Side chain choices for a minibinder against bdelloid glutaredoxin-2

The binder covered a surface of mitochondrial glutaredoxin-2 from Bdelloidea where a cysteine-bearing loop runs into a helix. That helix starts with a proline and a tyrosine and continues through several lysines, with a second loop and other charged residues nearby. All structures and outcomes here were predicted by computer, and none was verified in the lab.

Target sequence: MALNSSLSAADHIQKLIHDYPVVIFSKSNCPYCNKAKKILSKYTLDNKYYVLELNQLSNTDEYQTELQKLTNDRTVPRIFIDGKCIGDEEDLENLEKTGDLKKQLEAIKDL

Starting binder, 93 residues: GKNYILDLENGWVFDAWIDEDRGEFLVGLEDEDDLDVDKDVILTFNKDSSVEEVVRKIKEKLEEFEINPTPEDEERILELAKRGFEEFLKIMQ

The predicted pose of the binder on its target:
Amino acid sequence: MALNSSLSAADHIQKLIHDYPVVIFSKSNCPYCNKAKKILSKYTLDNKYYVLELNQLSNTDEYQTELQKLTNDRTVPRIFIDGKCIGDEEDLENLEKTGDLKKQLEAIKDL
Amino acid sequence: GKNYILDLENGWVFDAWIDEDRGEFLVGLEDEDDLDVDKDVILTFNKDSSVEEVVRKIKEKLEEFEINPTPEDEERILELAKRGFEEFLKIMQ
């Protein structure tokens, strides 16, 4: 039995956003997801950053259903900082342009 | 989502992606060596778009951003975009 066979998508999502200051729920090769990752790559996040590629899972739709419930949007990317959904790529880019992303990420580094 | 990827000789990357959740066909062009996301191109099309519009918009962005692919790479970009968009239309039926 695989270790993750007992975790629901909902429980796995909650664990990720609790355990990692920055989480992106992504689909590999999605242009919006790539752009979000490029924005975040400007920062040294190391073990504070987790990417879950939903299209590589056997139960992709279950994850997206739970993300819809949690954030009112099932589309990728779904981006969480410090356990809070900040939205999609456009939201991340807006935070970057205003300097707010830097402030939020620097606050995490002091933990 | 199906994707089509082509690394260009000039260091740019072409990407086409079918977004079933949004009902959109996406075309991306980015300079892999440049972290400035303002230079990343993302074009979005829907089921009411045409192949001619897809081709026209890609050519406009190639010129606007001075991407300057080789003739062979441009032909490959347009072929993949047409193929991807036709696949997208089949999925959206």

The binder met this surface with its strands and the loops between them. Each step below made an edit to the incumbent, meaning the best design up to that point, and ranked the variant against it. Edited residues always belong to the binder.

Step 1 was p.Asp38Glu, in a loop where the aspartate formed a salt bridge with target Lys97 but also sat near the like charge of target Glu93. Predicted binding was about the same. The glutamate hardly engaged either residue, so it may have given up an attraction and a repulsion together. The starting design remained the incumbent.

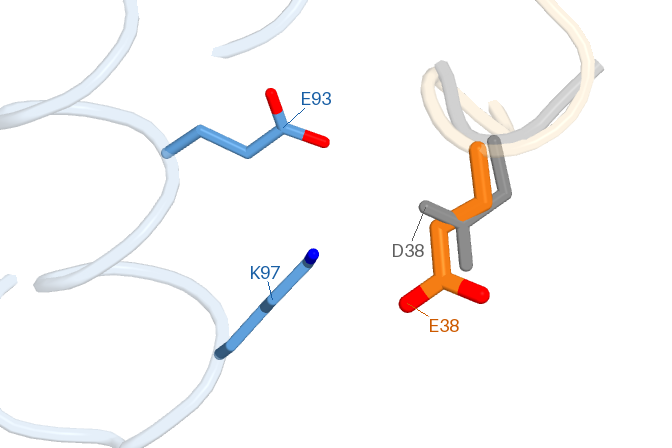
The p.Asp38Glu edit, with the old side chain in gray, the new one in orange, and target Glu93 and Lys97 in blue. Throughout, dashed lines are the polar contacts of just the one model drawn; the description keeps to bonds found in a majority of the models.

Step 2, p.Asp21Gln, replaced a loop aspartate that made salt bridges with target Lys27 and Arg74 and a hydrogen bond to target Gln64. Predicted affinity fell sharply, and the edit was dropped. The variant could not be placed reliably on the target, leaving no new contacts to interpret. A longer, neutral side chain probably suited this positively charged spot poorly.

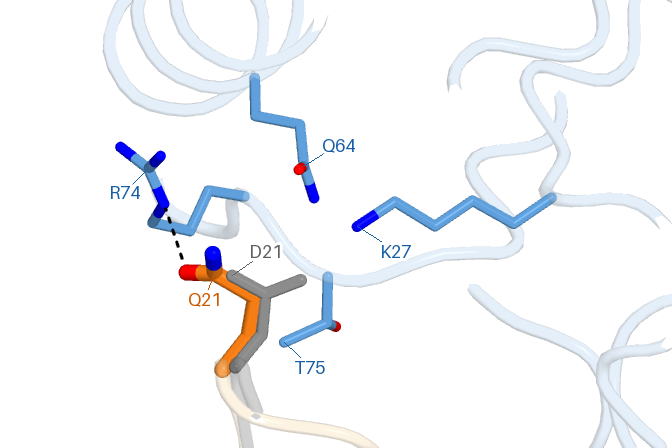
The p.Asp21Gln edit beside target Lys27, Gln64, Arg74 and Thr75.

Step 3 tried p.Asp21Pro on the same aspartate, with its links to target Lys27, Gln64 and Arg74. Predicted binding was far weaker, so Asp21 stayed. Again no trustworthy binding arrangement emerged. Proline removes the charge and restricts the backbone, and either change could have been responsible.

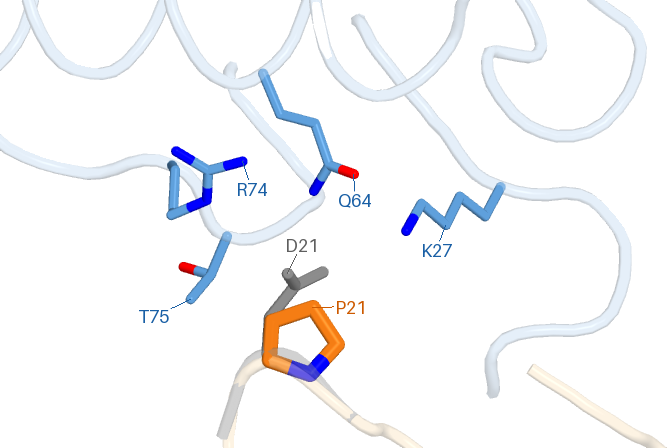
Target Lys27, Gln64, Arg74 and Thr75 around p.Asp21Pro.

Step 4 made p.Asp15Glu on the second strand, where the aspartate only grazed target Asn29, Pro31 and Asn34. Predicted affinity held level, and the incumbent stood. The longer side chain reached target Asn34 with a hydrogen bond, which perhaps did little more than replace bonds to water.

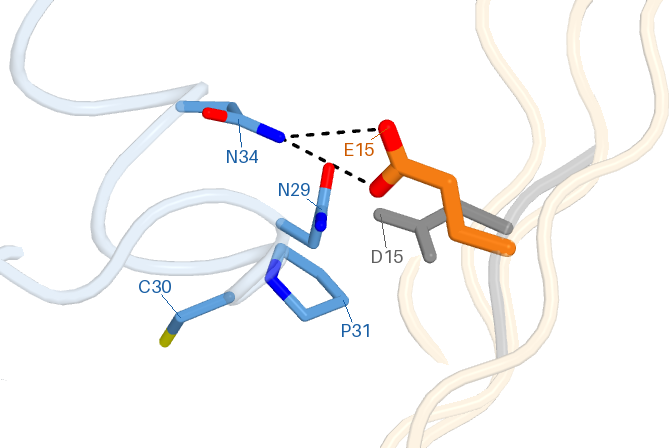
The p.Asp15Glu edit with target Asn29, Cys30, Pro31 and Asn34.

Step 5, p.Val37Pro, changed a loop valine that rested against Lys35, Lys38 and Ile39 on the target helix. Predicted binding was weaker, and valine was retained. Proline kept those contacts and added target Lys42, while binder Arg22 came close to the like charge of target Arg78. That repulsion, or strain in a stiffer loop, may have outweighed the added packing.

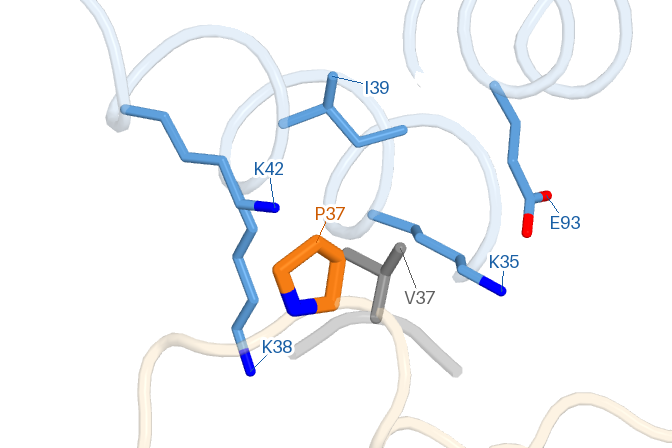
The p.Val37Pro edit among target Lys35, Lys38, Ile39, Lys42 and Glu93.

Step 6 was p.Asp15Asn, at the strand aspartate that lay loosely by target Asn29, Pro31 and Asn34. Predicted affinity rose, and this variant became the incumbent. The asparagine formed a hydrogen bond to the backbone of target Asn29. An amide can donate a hydrogen bond where a carboxylate cannot, which may be why it helped when glutamate had not.

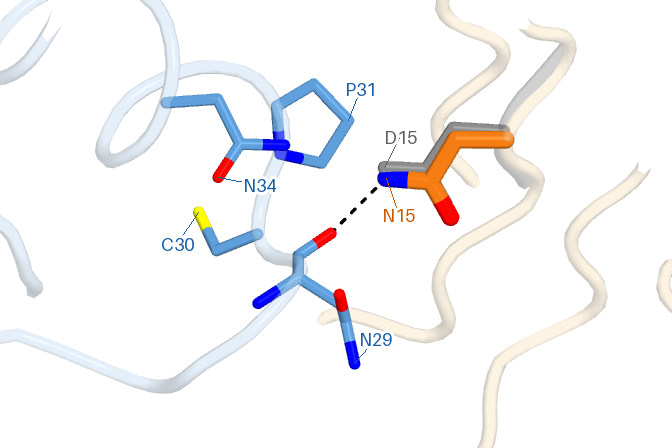
Target Asn29, Cys30, Pro31 and Asn34 alongside p.Asp15Asn.

Step 7 applied the same chemistry in a loop with p.Asp21Asn, where the aspartate paired with target Lys27 and Arg74 and hydrogen-bonded to target Gln64. The result was a steep fall in predicted affinity, and the edit was discarded. Asparagine made only a hydrogen bond to target Arg74. Since it is nearly the same shape as aspartate, lost negative charge was the likeliest cause, consistent with the glutamine and proline results.

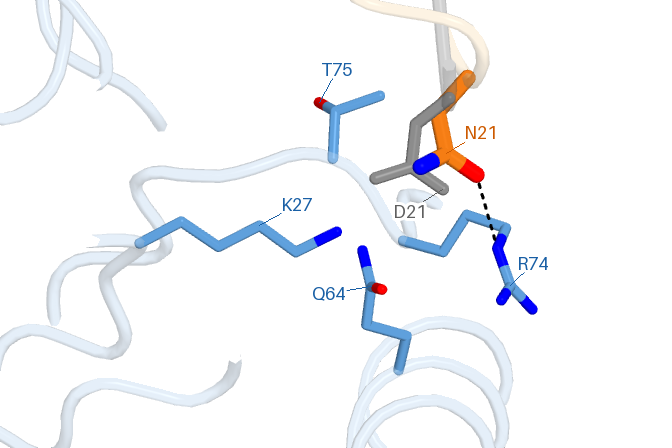
The p.Asp21Asn edit with target Lys27, Gln64, Arg74 and Thr75.

Step 8 repeated p.Asp38Glu, now with binder Asn15 in place. In this incumbent the aspartate sat near target Glu93 without a salt bridge to target Lys97. There was no appreciable change in predicted binding, so Asp38 stayed. The glutamate lay against Lys97 and formed that bridge, but it was still close to Glu93, which may have cancelled the benefit.

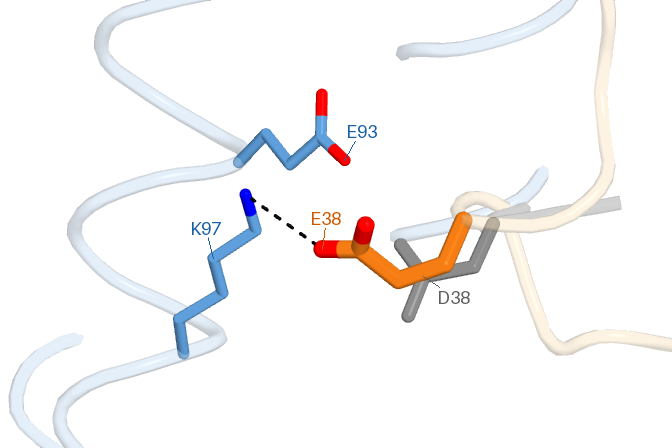
Target Glu93 and Lys97 next to p.Asp38Glu.

Step 9, p.Asn3Leu, altered a first-strand asparagine that touched target Asn29. Predicted affinity fell, and the incumbent was kept. Leucine still touched Asn29, but binder Ile5 no longer did. Binder Leu35 also parted from target Lys42, and binder Thr44 lost its hydrogen bond to target Tyr32. Such scattered losses suggested that a hydrophobic group at this polar edge had shifted the binder's seating.

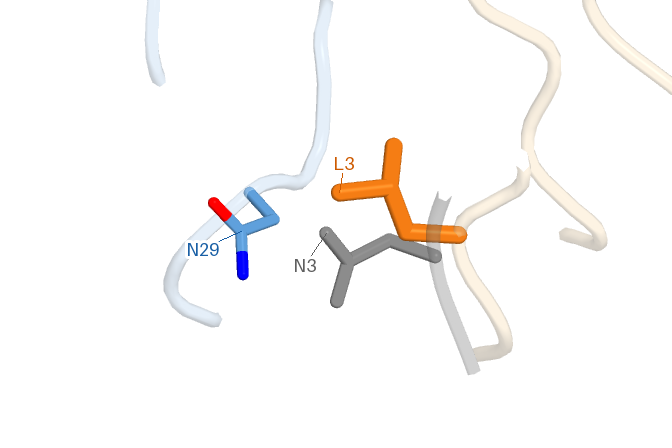
The p.Asn3Leu edit beside target Asn29.

Step 10 was p.Val37Glu, at the loop valine that now contacted target Lys35, Lys38, Ile39 and Glu93. Predicted binding was much as before, and the edit was not carried forward. Glutamate still lay against target Lys35, Lys38 and Ile39 and gained a salt bridge with target Lys42, while binder Ile42 reached target Lys35. However, the new acid sat near target Glu96, and binder Leu35 lost its contact with target Lys42. The gains and losses plausibly balanced.

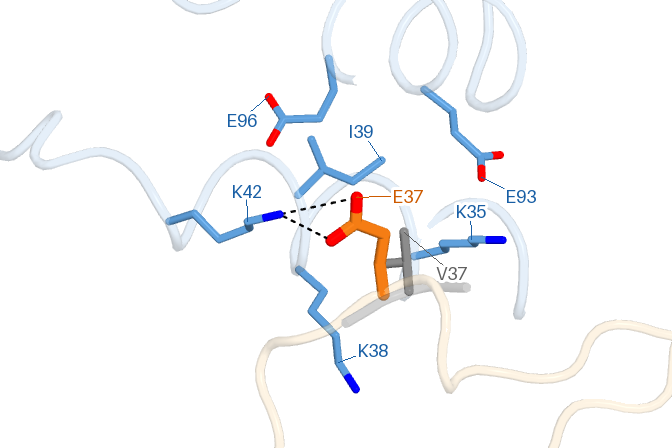
The p.Val37Glu edit among target Lys35, Lys38, Ile39, Lys42, Glu93 and Glu96.

Step 11 made p.Thr44Ala on the fourth strand, where the threonine hydrogen-bonded to target Tyr32. Predicted binding was stronger, and Ala44 joined Asn15 in the incumbent. Alanine scarcely reached the tyrosine, but binder Ile42 now packed against target Lys35. The smaller residue may have let the strand settle more comfortably, although that same Ile42 contact had appeared in step 10 without a net gain.

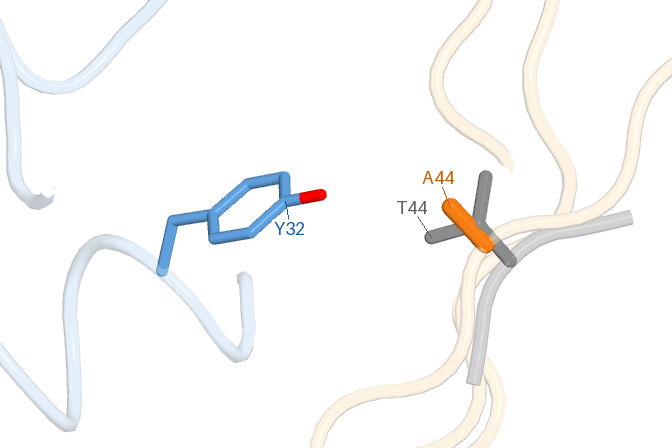
Target Tyr32 with the p.Thr44Ala edit.

Step 12, p.Ile42Leu, changed the isoleucine on that strand that lay against target Pro31, Tyr32 and Lys35. Predicted affinity hardly moved, so Ile42 remained. Leucine held on to Pro31 and Tyr32 but not Lys35. Elsewhere, binder Glu24 gained a hydrogen bond to target Tyr32, and binder Asp40 stopped packing against target Lys38. Either isomer seemed able to cover the proline and tyrosine rings.

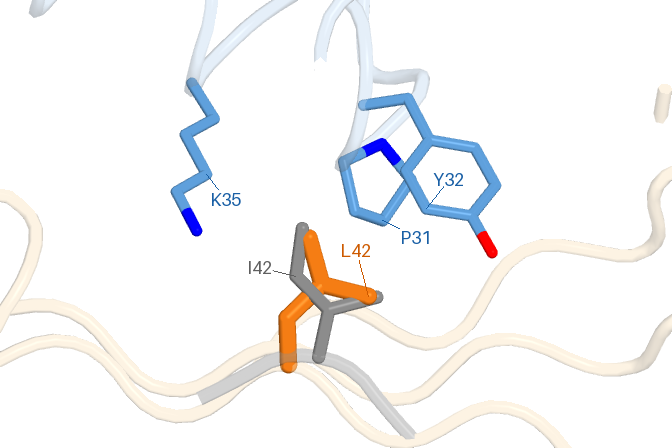
The p.Ile42Leu edit with target Pro31, Tyr32 and Lys35.

Step 13 was p.Trp17Ser, on the second strand, where the tryptophan spread across target Lys27, Asn29, Cys30 and Pro31. The variant had weaker predicted binding and was set aside. Serine touched only Asn29 and hydrogen-bonded to its backbone, while binder Asp21 gained packing against target Arg74. Those additions apparently could not replace the broad cover of an aromatic ring.

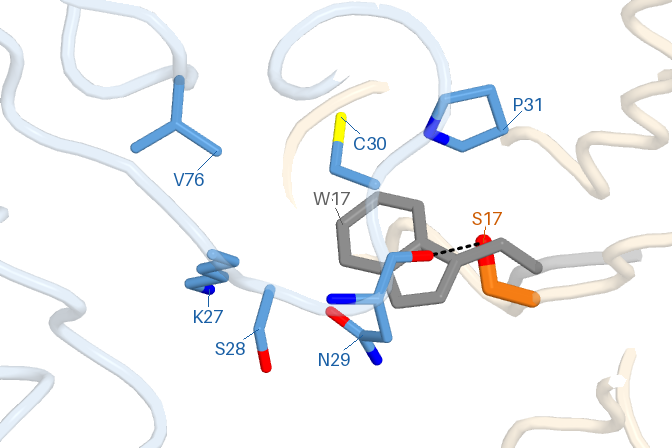
Target Lys27, Ser28, Asn29, Cys30, Pro31 and Val76 around p.Trp17Ser.

Step 14 introduced p.Gly28Met on the third strand, where the glycine made only glancing contact with target Pro31. Predicted binding was essentially unchanged, and glycine stayed. Methionine lay against target Pro31 and Asn34, but the cost of ordering such a flexible side chain may have used up the gain.

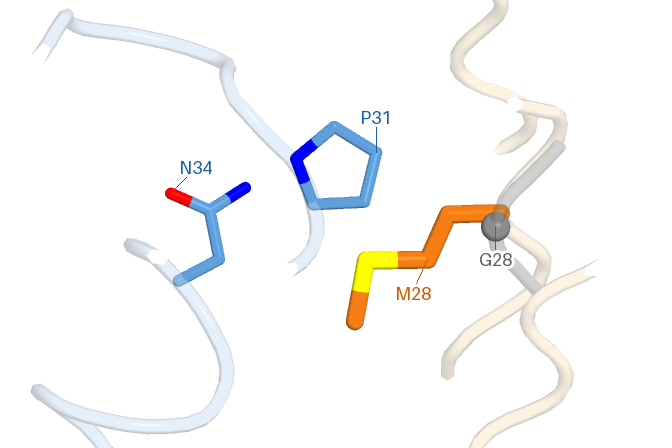
The p.Gly28Met edit beside target Pro31 and Asn34.

Step 15, p.Trp17Tyr, returned to the tryptophan covering target Lys27, Asn29, Cys30 and Pro31. Predicted affinity rose, and Tyr17 entered the incumbent. Tyrosine kept the packing against Asn29, Cys30 and Pro31 but not Lys27, and binder Asp21 lost its salt bridge with target Arg74. These losses did not explain the improvement. Taken with the serine result, it suggested that a ring mattered here and that the smaller one fitted more easily.

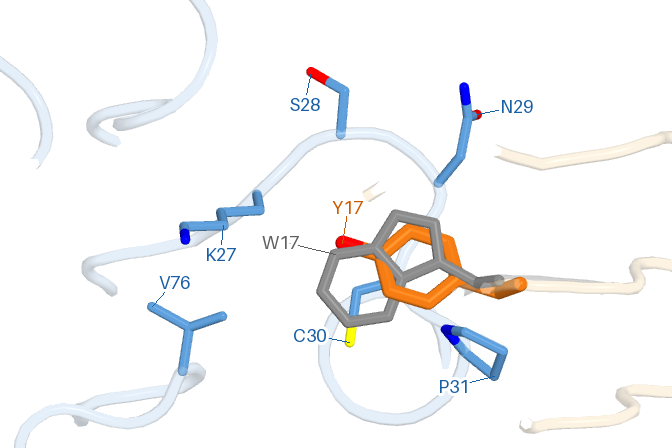
The p.Trp17Tyr edit with target Lys27, Ser28, Asn29, Cys30, Pro31 and Val76.

Step 16 was p.Gly28Ala, at the third-strand glycine, which had no consistent target contact in this incumbent. Predicted affinity stayed about level, and the edit was not adopted. The new methyl group touched target Pro31. As with methionine, filling this space appeared to be tolerated without adding much.

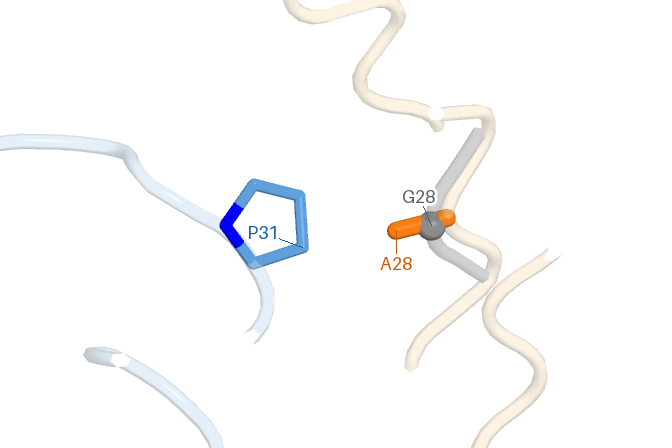
Target Pro31 next to p.Gly28Ala.

The best design overall carried p.Asp15Asn, p.Trp17Tyr and p.Thr44Ala. Its predicted binding was far stronger than that of the start, and its interface was modelled with confidence.

Final binder: GKNYILDLENGWVFNAYIDEDRGEFLVGLEDEDDLDVDKDVILAFNKDSSVEEVVRKIKEKLEEFEINPTPEDEERILELAKRGFEEFLKIMQ

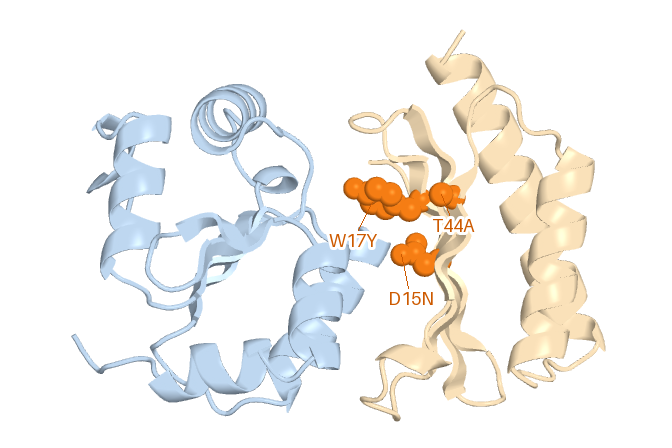
The whole final complex, with the target in pale blue, the binder in pale orange, and the side chains that differ from the start as orange spheres.

For a binder against this surface, the predictions most clearly favored aspartate at binder position 21, facing target Lys27 and Gln64, since every neutral replacement tried was very costly. Over target Asn29, Cys30 and Pro31 they favored an aromatic ring at binder position 17, tyrosine ahead of tryptophan, with asparagine at 15 to reach the target backbone. Beside target Tyr32, a small alanine at binder position 44 was preferred to a hydrogen-bonding threonine.

The rest of the modelled interface placed hydrophobic binder residues Leu26 and Ile42 on target Pro31 and Tyr32, binder Arg22 against target Tyr32, Thr75 and Val76, and binder Leu35, Val37 and Asp40 along the target's lysine-rich helix. Of these, only positions 37 and 42 were varied, and they tolerated glutamate and leucine respectively. The predictions argued against removing the charge at binder position 21, and against serine at 17, proline at 37 and leucine at 3. They gave no reward for extra bulk at 28, or for salt bridges from 37 or 38 that also left an acid near one of the target's glutamates.